# Substitutions in a minibinder against a DUF2203 protein

The target was a DUF2203 domain-containing protein from Polyangiaceae.

Target sequence: MSTSRIWTIEEANALVPRLSSMIGRQLALASDVERCWQELVQAVQSPAATPDQLIEMARNGSELARARERELSEKIAAYESGWQEIEELGVVVKDQRIGLCDFYGRLDGALVWLCWRYGEPAVEHYHGLEAGYAGRKPITAERRRQLLN

Starting minibinder: MAEKRRYLEELREFLREFAAAIERGDDPERFLEERLGDFARAMFELGDDAHPSRGSVEPRRGYTKAQWRTLYFDVYLAIRFQAKRLAREEAAAR

In silico complex, binder last:
């Protein structure tokens, strides 16, 4: 089901410890995926191939190449499933490499993004729907009251 | 939805051209400098209404071919994520 829930700052902050744990696992999986990818590249030894082509060649190659492709595919699947689980919480993942996430919030009746990045202890910034991470603004005490509603 | 499919196809073409630049040694840094704007716009249109983060694909001087292939693979995974997100959105709309 499509869910476009509106978050208060308190709701988003209550999720931050769990979100931090889930994203930490994703970053570790990203390292595993990269390792498996490099091992596959070495096993297939085809400098001209795209990732899809290398995977296809590995599936029809030596036992070593097939084993490396199976490992890579399993890690990619786990990686993608983990990001899907995060988004099923109602969080929008904006950048997987740095763990940048947005929550829909509301300010004066208009939708905004409550912005959080992995490593930040709490949601402390927001930005308009047309602005990105670089344009995010701090949540002041005054705005905090407006966002609680 | 049809417009998002067009941006996804633009990203797939970008990926093919990036691979060619890396493997031929045809100045992949210059390729990114010239095409990063198109990439960023397509990612933005697929992901949401927010401006995209571009930190993961910014040009890097002095990369080895292996380092270029690593960046290429990171871009490939980002595009796969967008494709799967679009597929979920389309399924939910039915």
């Amino acid at each position: 089901m499509s869910t476009s829930r509106i978050w208060t700052i308190e709701e988003a902050n209550a999720l931050v410890p769990r979100l931090s744990s889930m994203i930490g696992r994703q970053l570790a999986l990203a390292s595993d995926v990269e390792r498996c990818w490099q091992e596959l590249v070495q096993a297939v030894q085809s400098p001209a191939a795209t990732p899809d082509q290398l995977i296809e060649m590995a599936r029809n190659g030596s036992e070593l190449a097939r084993a490396r492709e199976r490992e890579l595919s399993e890690k990619i699947a786990a990686y993608e499933s983990g990001w899907q689980e995060i988004e099923e919480l109602g969080v929008v993942v904006k950048d997987q490499r740095i763990g940048l996430c947005d929550f829909y919030g509301r300010l004066d009746g208009a939708l905004v993004w409550l912005c959080w990045r992995y490593g930040e202890p709490a949601v402390e910034h927001y930005h308009g729907l047309e602005a990105g991470y670089a344009g995010r603004k701090p949540i002041t005490a005054e705005r905090r009251r407006q966002l609680l509603n | 939805m049809a417009e998002k499919r067009r941006y996804l196809e633009e990203l797939r073409e970008f990926l093919r051209e990036f691979a060619a630049a890396i493997e031929r040694g045809d100045d992949p840094e210059r390729f990114l400098e010239e095409r990063l704007g198109d990439f960023a716009r397509a990612m933005f249109e697929l992901g949401d209404d927010a401006h995209p983060s571009r930190g993961s694909v910014e040009p890097r001087r002095g990369y080895t071919k292996a380092q270029w292939r690593t960046l290429y693979f990171d871009v490939y995974l980002a595009i796969r994520f967008q494709a799967k997100r679009l597929a979920r959105e389309e399924a939910a709309a039915r």

All structures and outcomes here were predicted by a model, and none was measured experimentally.

Round 1. Changing tyrosine 76 to isoleucine, in the binder's fourth helix, sent computed binding sharply down. The tyrosine had rested against the target's Pro51 and Asp52 and made a hydrogen bond to Asp52. Isoleucine has neither the broad ring nor the hydroxyl, and probably could not cover the same surface. The model could not place the variant reliably, so the starting design remained the baseline.

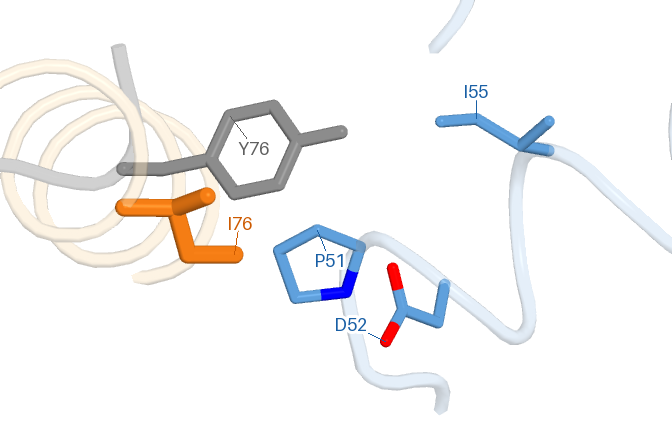
Tyrosine 76 to isoleucine near target Pro51, Asp52 and Ile55, with the old side chain gray, the new one orange and target residues blue. These views use one predicted model apiece and draw its polar contacts as dashes; a bond that most other predictions lack is treated as absent in the text.

Round 2. Two substitutions in helix 4, leucine 77 to proline and phenylalanine 81 to serine, brought a large predicted loss. Leu77 had touched the target's Ile76, while Phe81 had lain against target Trp83, Glu87 and Gln96. Proline tends to break helices and serine leaves most of a ring's space empty, so either could explain why no dependable complex emerged. Both were discarded.

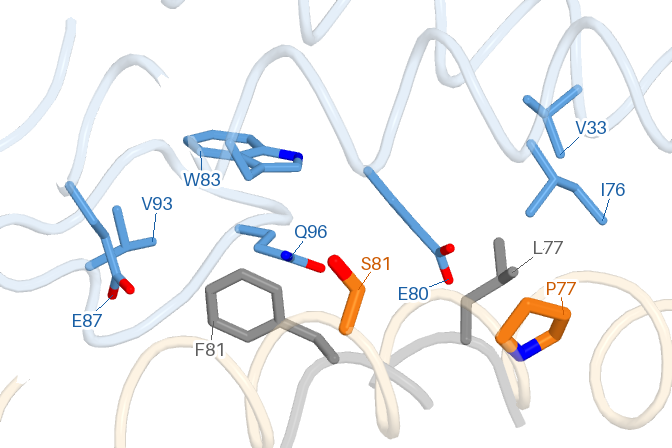
Leucine 77 to proline and phenylalanine 81 to serine, overlaid on the earlier pose near target Ile76, Trp83, Glu87 and Gln96.

Round 3. With glutamate 23 to histidine in helix 1 and tyrosine 72 to alanine in helix 4, the modelled interaction got much stronger. His23 kept the glutamate's contacts with target Pro47 and Ala48 and added a hydrogen bond to the Pro47 backbone. Ala72 only grazed target Pro51, where the tyrosine had packed, but binder Leu15 now reached Pro51, and binder Ala19 and Phe73 met target Thr50 and Ile76, respectively. Removing the bulky ring may have let the helices settle closer, though neither substitution was tested alone. The pair became the baseline, despite costing binder Asp74 its salt bridge to target Arg97 and binder Tyr76 its hydrogen bond to target Asp52.

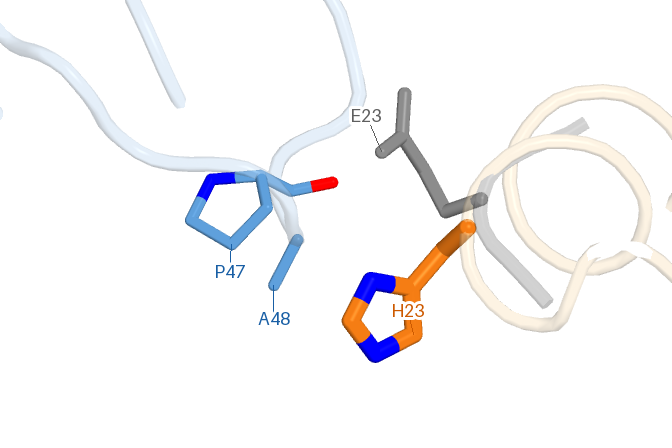
Glutamate 23 to histidine beside target Pro47 and Ala48.

Round 4. The modelled interface deteriorated badly on changing glycine 47 to tryptophan, in the loop after the binder's second helix. The glycine had skimmed target Val92 and Lys94. The tryptophan pressed against Lys94, but elsewhere binder Thr70 lost contact with target Glu34. The loop may need glycine's small size or flexibility more than it needs extra packing, and Gly47 stayed.

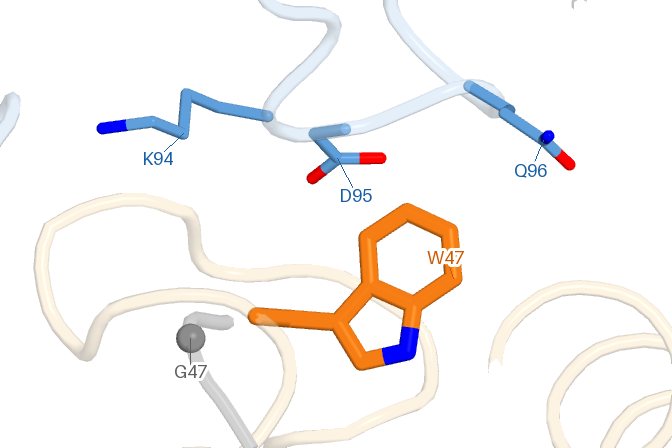
Glycine 47 to tryptophan near target Lys94, Asp95 and Gln96, with the old binder overlaid on the new pose.

Round 5. In the same loop, aspartate 48 to arginine left computed binding about level. The baseline's Asp48 had only faint contact with target Val93, Lys94 and Asp95, and the arginine merely brushed Lys94. That a charge reversal mattered so little suggests that charge at this position contributed little. The baseline was unchanged.

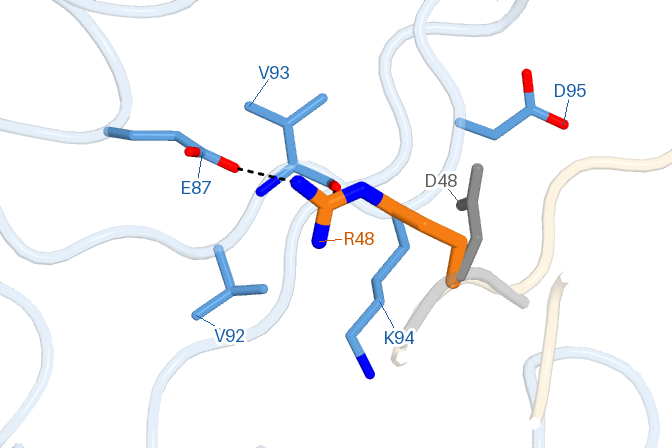
Aspartate 48 to arginine near target Val93, Lys94 and Asp95.

Round 6. Arginine 16 to alanine in helix 1, together with lysine 84 to arginine in helix 4, produced neither a predicted gain nor a loss. Binder position 16 hardly reached target Thr50 with either side chain. Arg84 preserved the lysine's packing and salt bridge with target Glu80, as might be expected of another long, positive residue. Binder Asp74 regained its salt bridge to target Arg97 without evident benefit, and the pair was not kept.

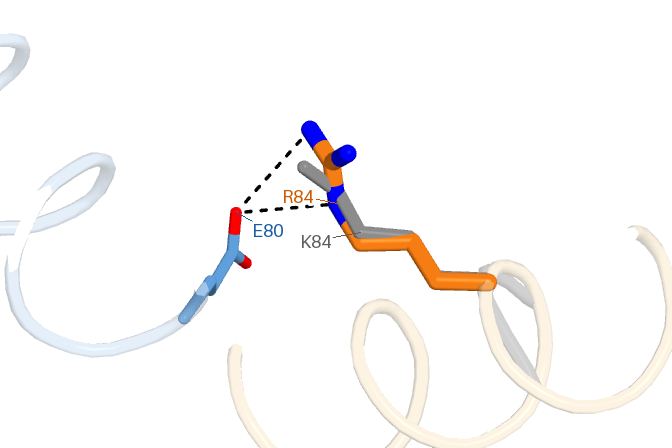
Lysine 84 to arginine beside target Glu80.

Round 7. Aspartate 49 to glutamate in the loop and arginine 80 to leucine in helix 4 made the design far less likely to bind, by the model. Asp49 had sat against target Lys94, their backbones joined by a hydrogen bond, whereas the longer glutamate found no lasting contact. Leucine gave up binder Arg80's salt bridge with target Glu80 and scarcely reached target Ile76. The binder also shifted on the target. Either lost attachment could have been responsible, and both substitutions were dropped.

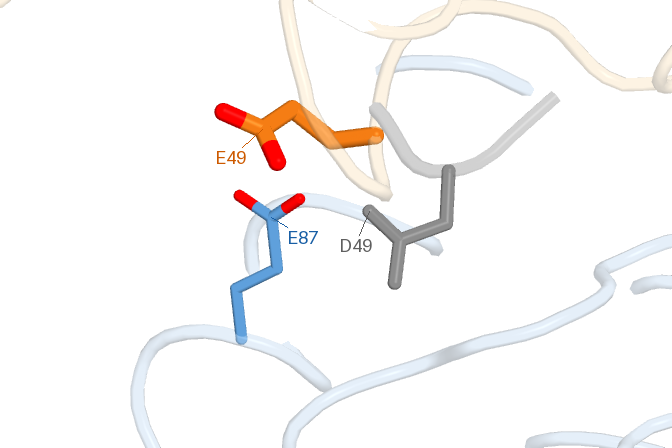
Aspartate 49 to glutamate with target Glu87 drawn and the old binder overlaid on the new pose.

Round 8. The modelled interaction held steady after histidine 23 to leucine in helix 1 and phenylalanine 44 to histidine in helix 2. Leu23 still leaned on target Pro47 but lost the histidine's hydrogen bond and its contact with target Ala48. Binder position 44 stayed at the fringe of target Glu130. This suggests that the hydrogen bond gained in round 3 was dispensable. Neither substitution was carried forward.

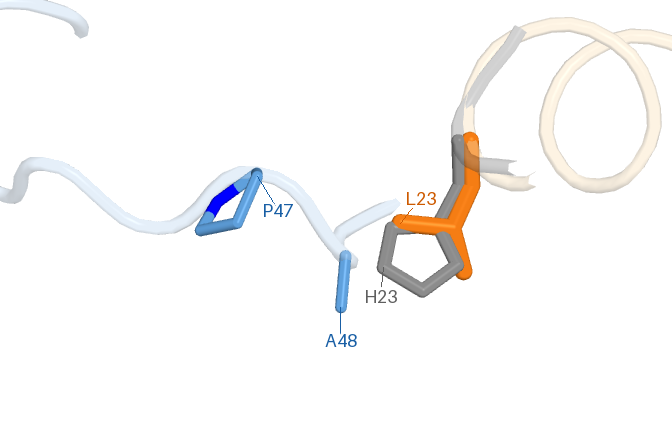
Histidine 23 to leucine beside target Pro47 and Ala48.

Round 9. Pairing alanine 50 to glycine in helix 3 with arginine 85 to proline in helix 4 drove computed binding far down. Ala50 had only lightly touched target Lys94 and Asp95, but Arg85 had formed a salt bridge with target Glu87 and a hydrogen bond to the backbone of target Val93. Proline can supply neither, and both new residues tend to destabilize helices, so the damage may have involved folding too. The variant had no reliable placement and was set aside.

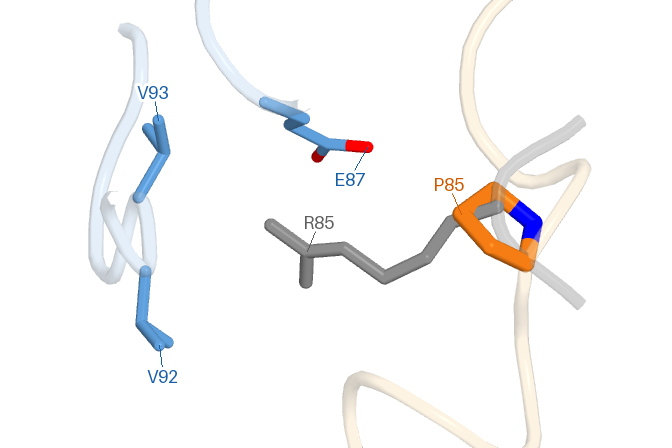
Arginine 85 to proline near target Glu87, Val92 and Val93.

Round 10. A large predicted loss followed phenylalanine 73 to arginine in helix 4. The ring had occupied a hydrophobic patch formed by target Val33, Trp37, Pro51 and Ile76. Arginine still touched Trp37 and gained a salt bridge to target Glu34 and a hydrogen bond to the backbone of target Ala30. However, the binder moved, and its Leu15 came away from target Pro51. The new polar contacts apparently could not replace the nonpolar packing, so Phe73 was retained.

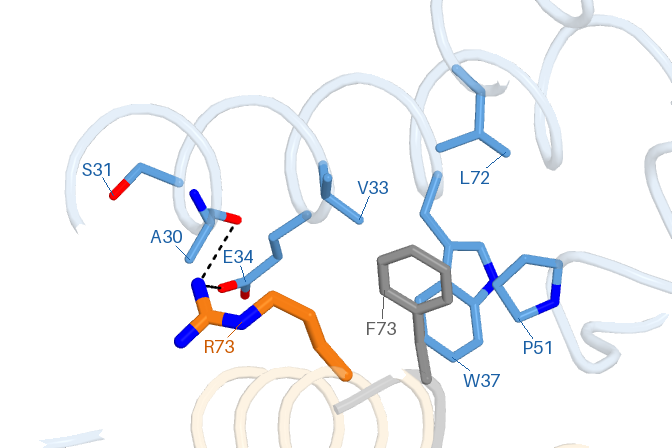
Phenylalanine 73 to arginine among target Ala30, Val33, Glu34, Trp37 and Pro51.

Round 11. Histidine 23 to glutamate, which restored the starting residue, came with aspartate 48 to glycine, and the modelled interface improved. Glu23 lay against target Pro47 and Ala48 without the histidine's hydrogen bond. Gly48 had little contact of its own, but its neighbor Asp49 now reached target Leu100 and Gly132. A more flexible loop may have seated Asp49 better, although the two substitutions were not separated. Both entered the baseline, even though binder Asp74 now sat near the similarly charged target Glu34.

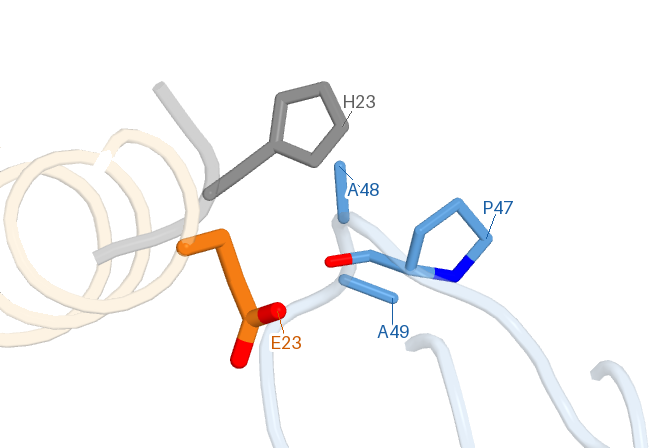
Histidine 23 to glutamate near target Pro47, Ala48 and Ala49.

Round 12. Computed binding went up with proline 52 to alanine, in helix 3. The proline had made no consistent contact, whereas alanine nestled against target Asp95 and formed a hydrogen bond through its backbone to target Arg97. Binder Asp49 also gained packing against target Lys94 while losing it with target Gly132. Releasing proline's constraint plausibly let the backbone fit this target loop better. The variant became the baseline.

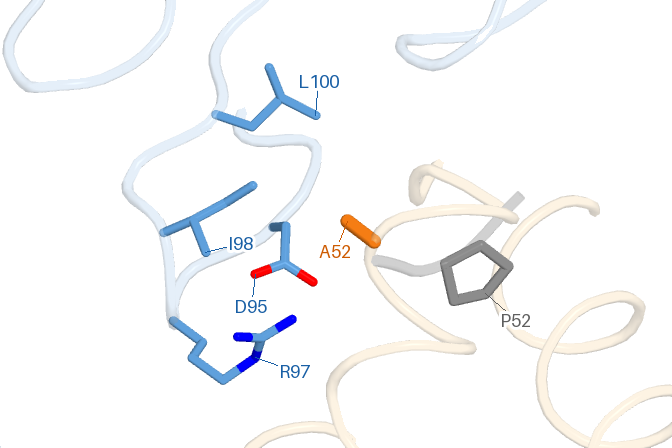
Proline 52 to alanine near target Asp95, Arg97, Ile98 and Leu100.

Round 13. Alanine 52 to glutamine plus tyrosine 76 to lysine left the modelled interaction much weaker. The baseline's Tyr76 had covered target Pro51, Asp52 and Ile55. Lysine might in principle pair with Asp52, yet the model found no convincing arrangement for the complex. Together with round 1, this points to a need for the ring, though glutamine may also have crowded the spot beside target Asp95 and Arg97. Both were rejected.

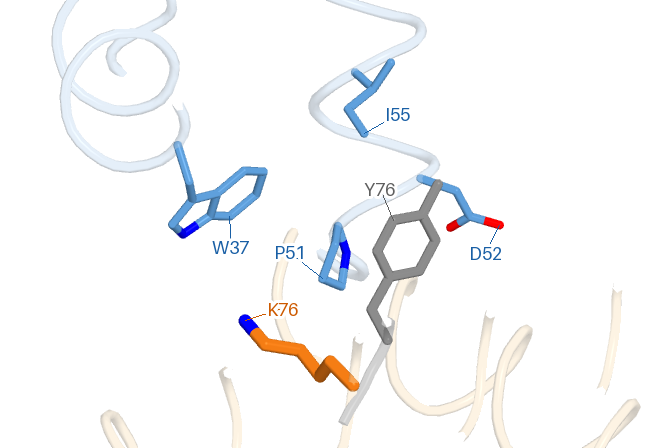
Tyrosine 76 to lysine, overlaid on the earlier pose near target Trp37, Pro51, Asp52 and Ile55.

Round 14. After phenylalanine 44 to valine in helix 2 and arginine 69 to leucine in helix 4, the design was about as likely to bind as before, by the model. The smaller valine lost the ring's contact with target Glu130. Arg69 had only skirted target Trp37, Val41, Ser46 and Pro47, while Leu69 made a hydrogen bond to Trp37 through its backbone. Both side chains seemed peripheral, and the baseline stood.

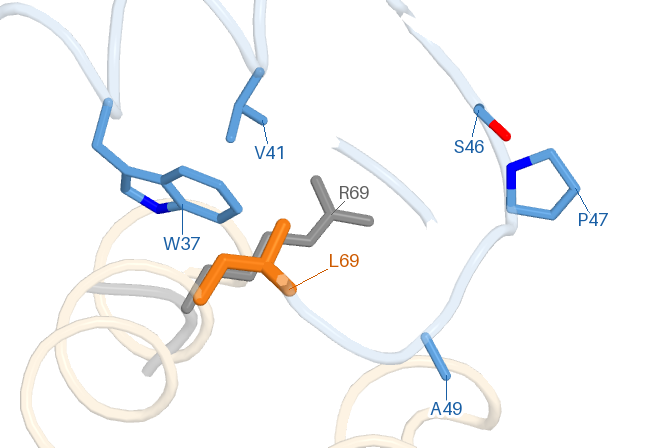
Arginine 69 to leucine near target Trp37, Val41, Ser46 and Pro47.

Round 15. Arginine 16 to isoleucine, in helix 1, made no real difference to computed binding. The arginine had by now settled against target Thr50, and isoleucine loosened that contact, while binder Glu23 picked up one with target Ala49. As in round 6, the position appeared tolerant. Arg16 stayed.

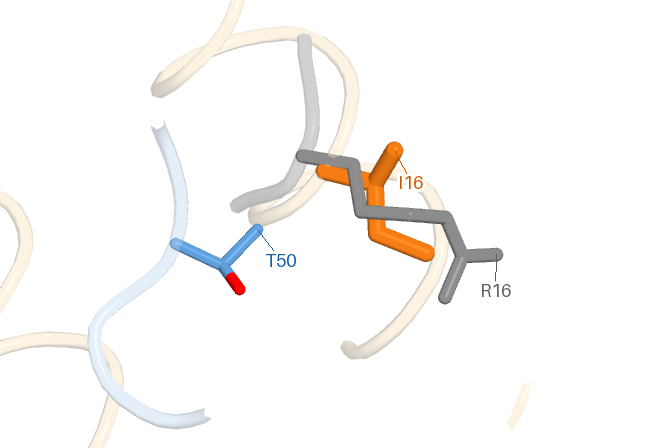
Arginine 16 to isoleucine beside target Thr50.

Round 16. Near the end of helix 4, arginine 88 to methionine left the modelled interaction about as strong as before. Methionine gave up the salt bridge to target Glu87 and most of the contact with target Gln84. That bridge may have been expendable because binder Arg85 also paired with Glu87. The substitution was not adopted.

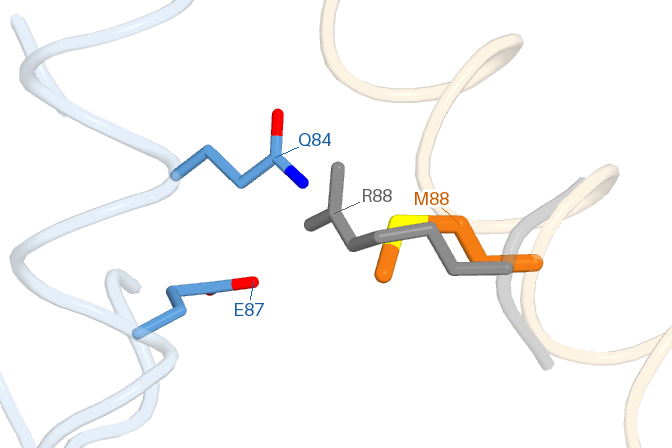
Arginine 88 to methionine near target Gln84 and Glu87.

Round 17. Computed binding was essentially unchanged by glutamate 9 to alanine, in helix 1. Neither residue had a persistent contact with the target, and alanine suits a helix, which probably explains the tolerance. Binder Tyr76 recovered its hydrogen bond to target Asp52 to no clear advantage. The baseline kept Glu9.

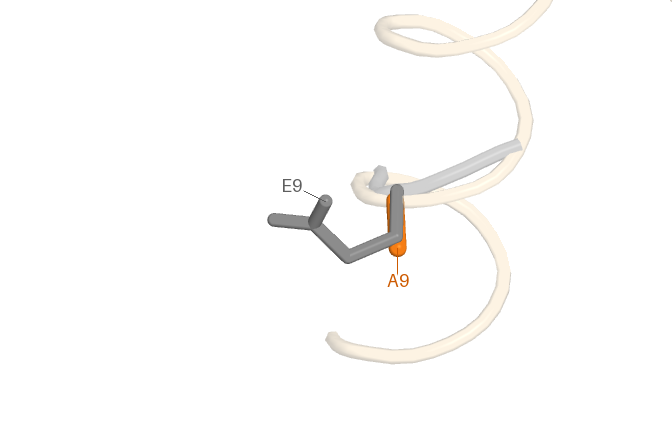
Glutamate 9 to alanine, with no target residue close enough to draw.

Round 18. With glutamate 23 to glutamine and phenylalanine 81 to glutamine, the modelled interface deteriorated severely. Gln23 stayed on target Pro47 and added target Ala48. Gln81 made a hydrogen bond to target Gln96 but lost the ring's packing against target Trp83, Glu87, Val93 and Gln96. The binder shifted, and its Asp49 lost the backbone hydrogen bond with target Lys94. Since position 23 had accepted varied residues, the missing ring is the likelier cause, though it was not isolated. Neither substitution was kept.

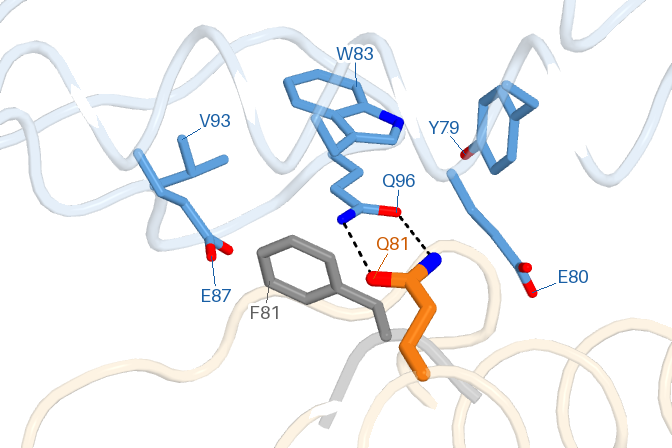
Phenylalanine 81 to glutamine among target Trp83, Glu87, Val93 and Gln96.

The best design was the baseline set in round 12, a large predicted gain over the start. It carried aspartate 48 to glycine, proline 52 to alanine and tyrosine 72 to alanine.

Final minibinder: MAEKRRYLEELREFLREFAAAIERGDDPERFLEERLGDFARAMFELGGDAHASRGSVEPRRGYTKAQWRTLAFDVYLAIRFQAKRLAREEAAAR

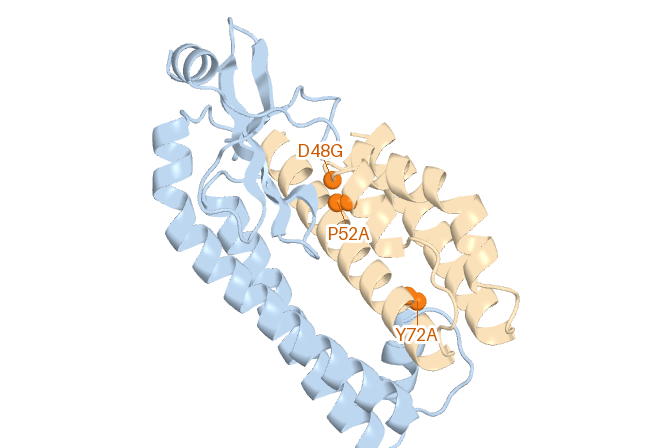
The final complex, with the target pale blue, the binder pale orange and side chains that differ from the start as orange spheres.

For this target, the predictions favor a binder helix with an aromatic, hydrophobic face. Binder Phe73 covered target Val33, Trp37 and Ile76, and binder Tyr76 covered target Pro51, Asp52 and Ile55, its ring apparently mattering more than its hydrogen bond. Paired substitutions also support binder Leu77 against target Ile76 and binder Phe81 against target Trp83 and Val93. Alongside this face, the predictions favor long, positive side chains at binder positions 80 and 84 for target Glu80, and at 85 for target Glu87, although none of these was changed alone.

Around that helix, the model preferred small residues: glycine at binder positions 47 and 48 and alanine at 52 and 72, with Asp49 lying along the backbone of target Lys94. Binder positions 9, 16, 23, 44, 69 and 88 appeared to leave room for variation. The predictions argue against proline within helix 4, a bulky residue at 47, and trading the rings at 73, 76 or 81 for smaller or polar side chains, even ones that add a hydrogen bond or salt bridge.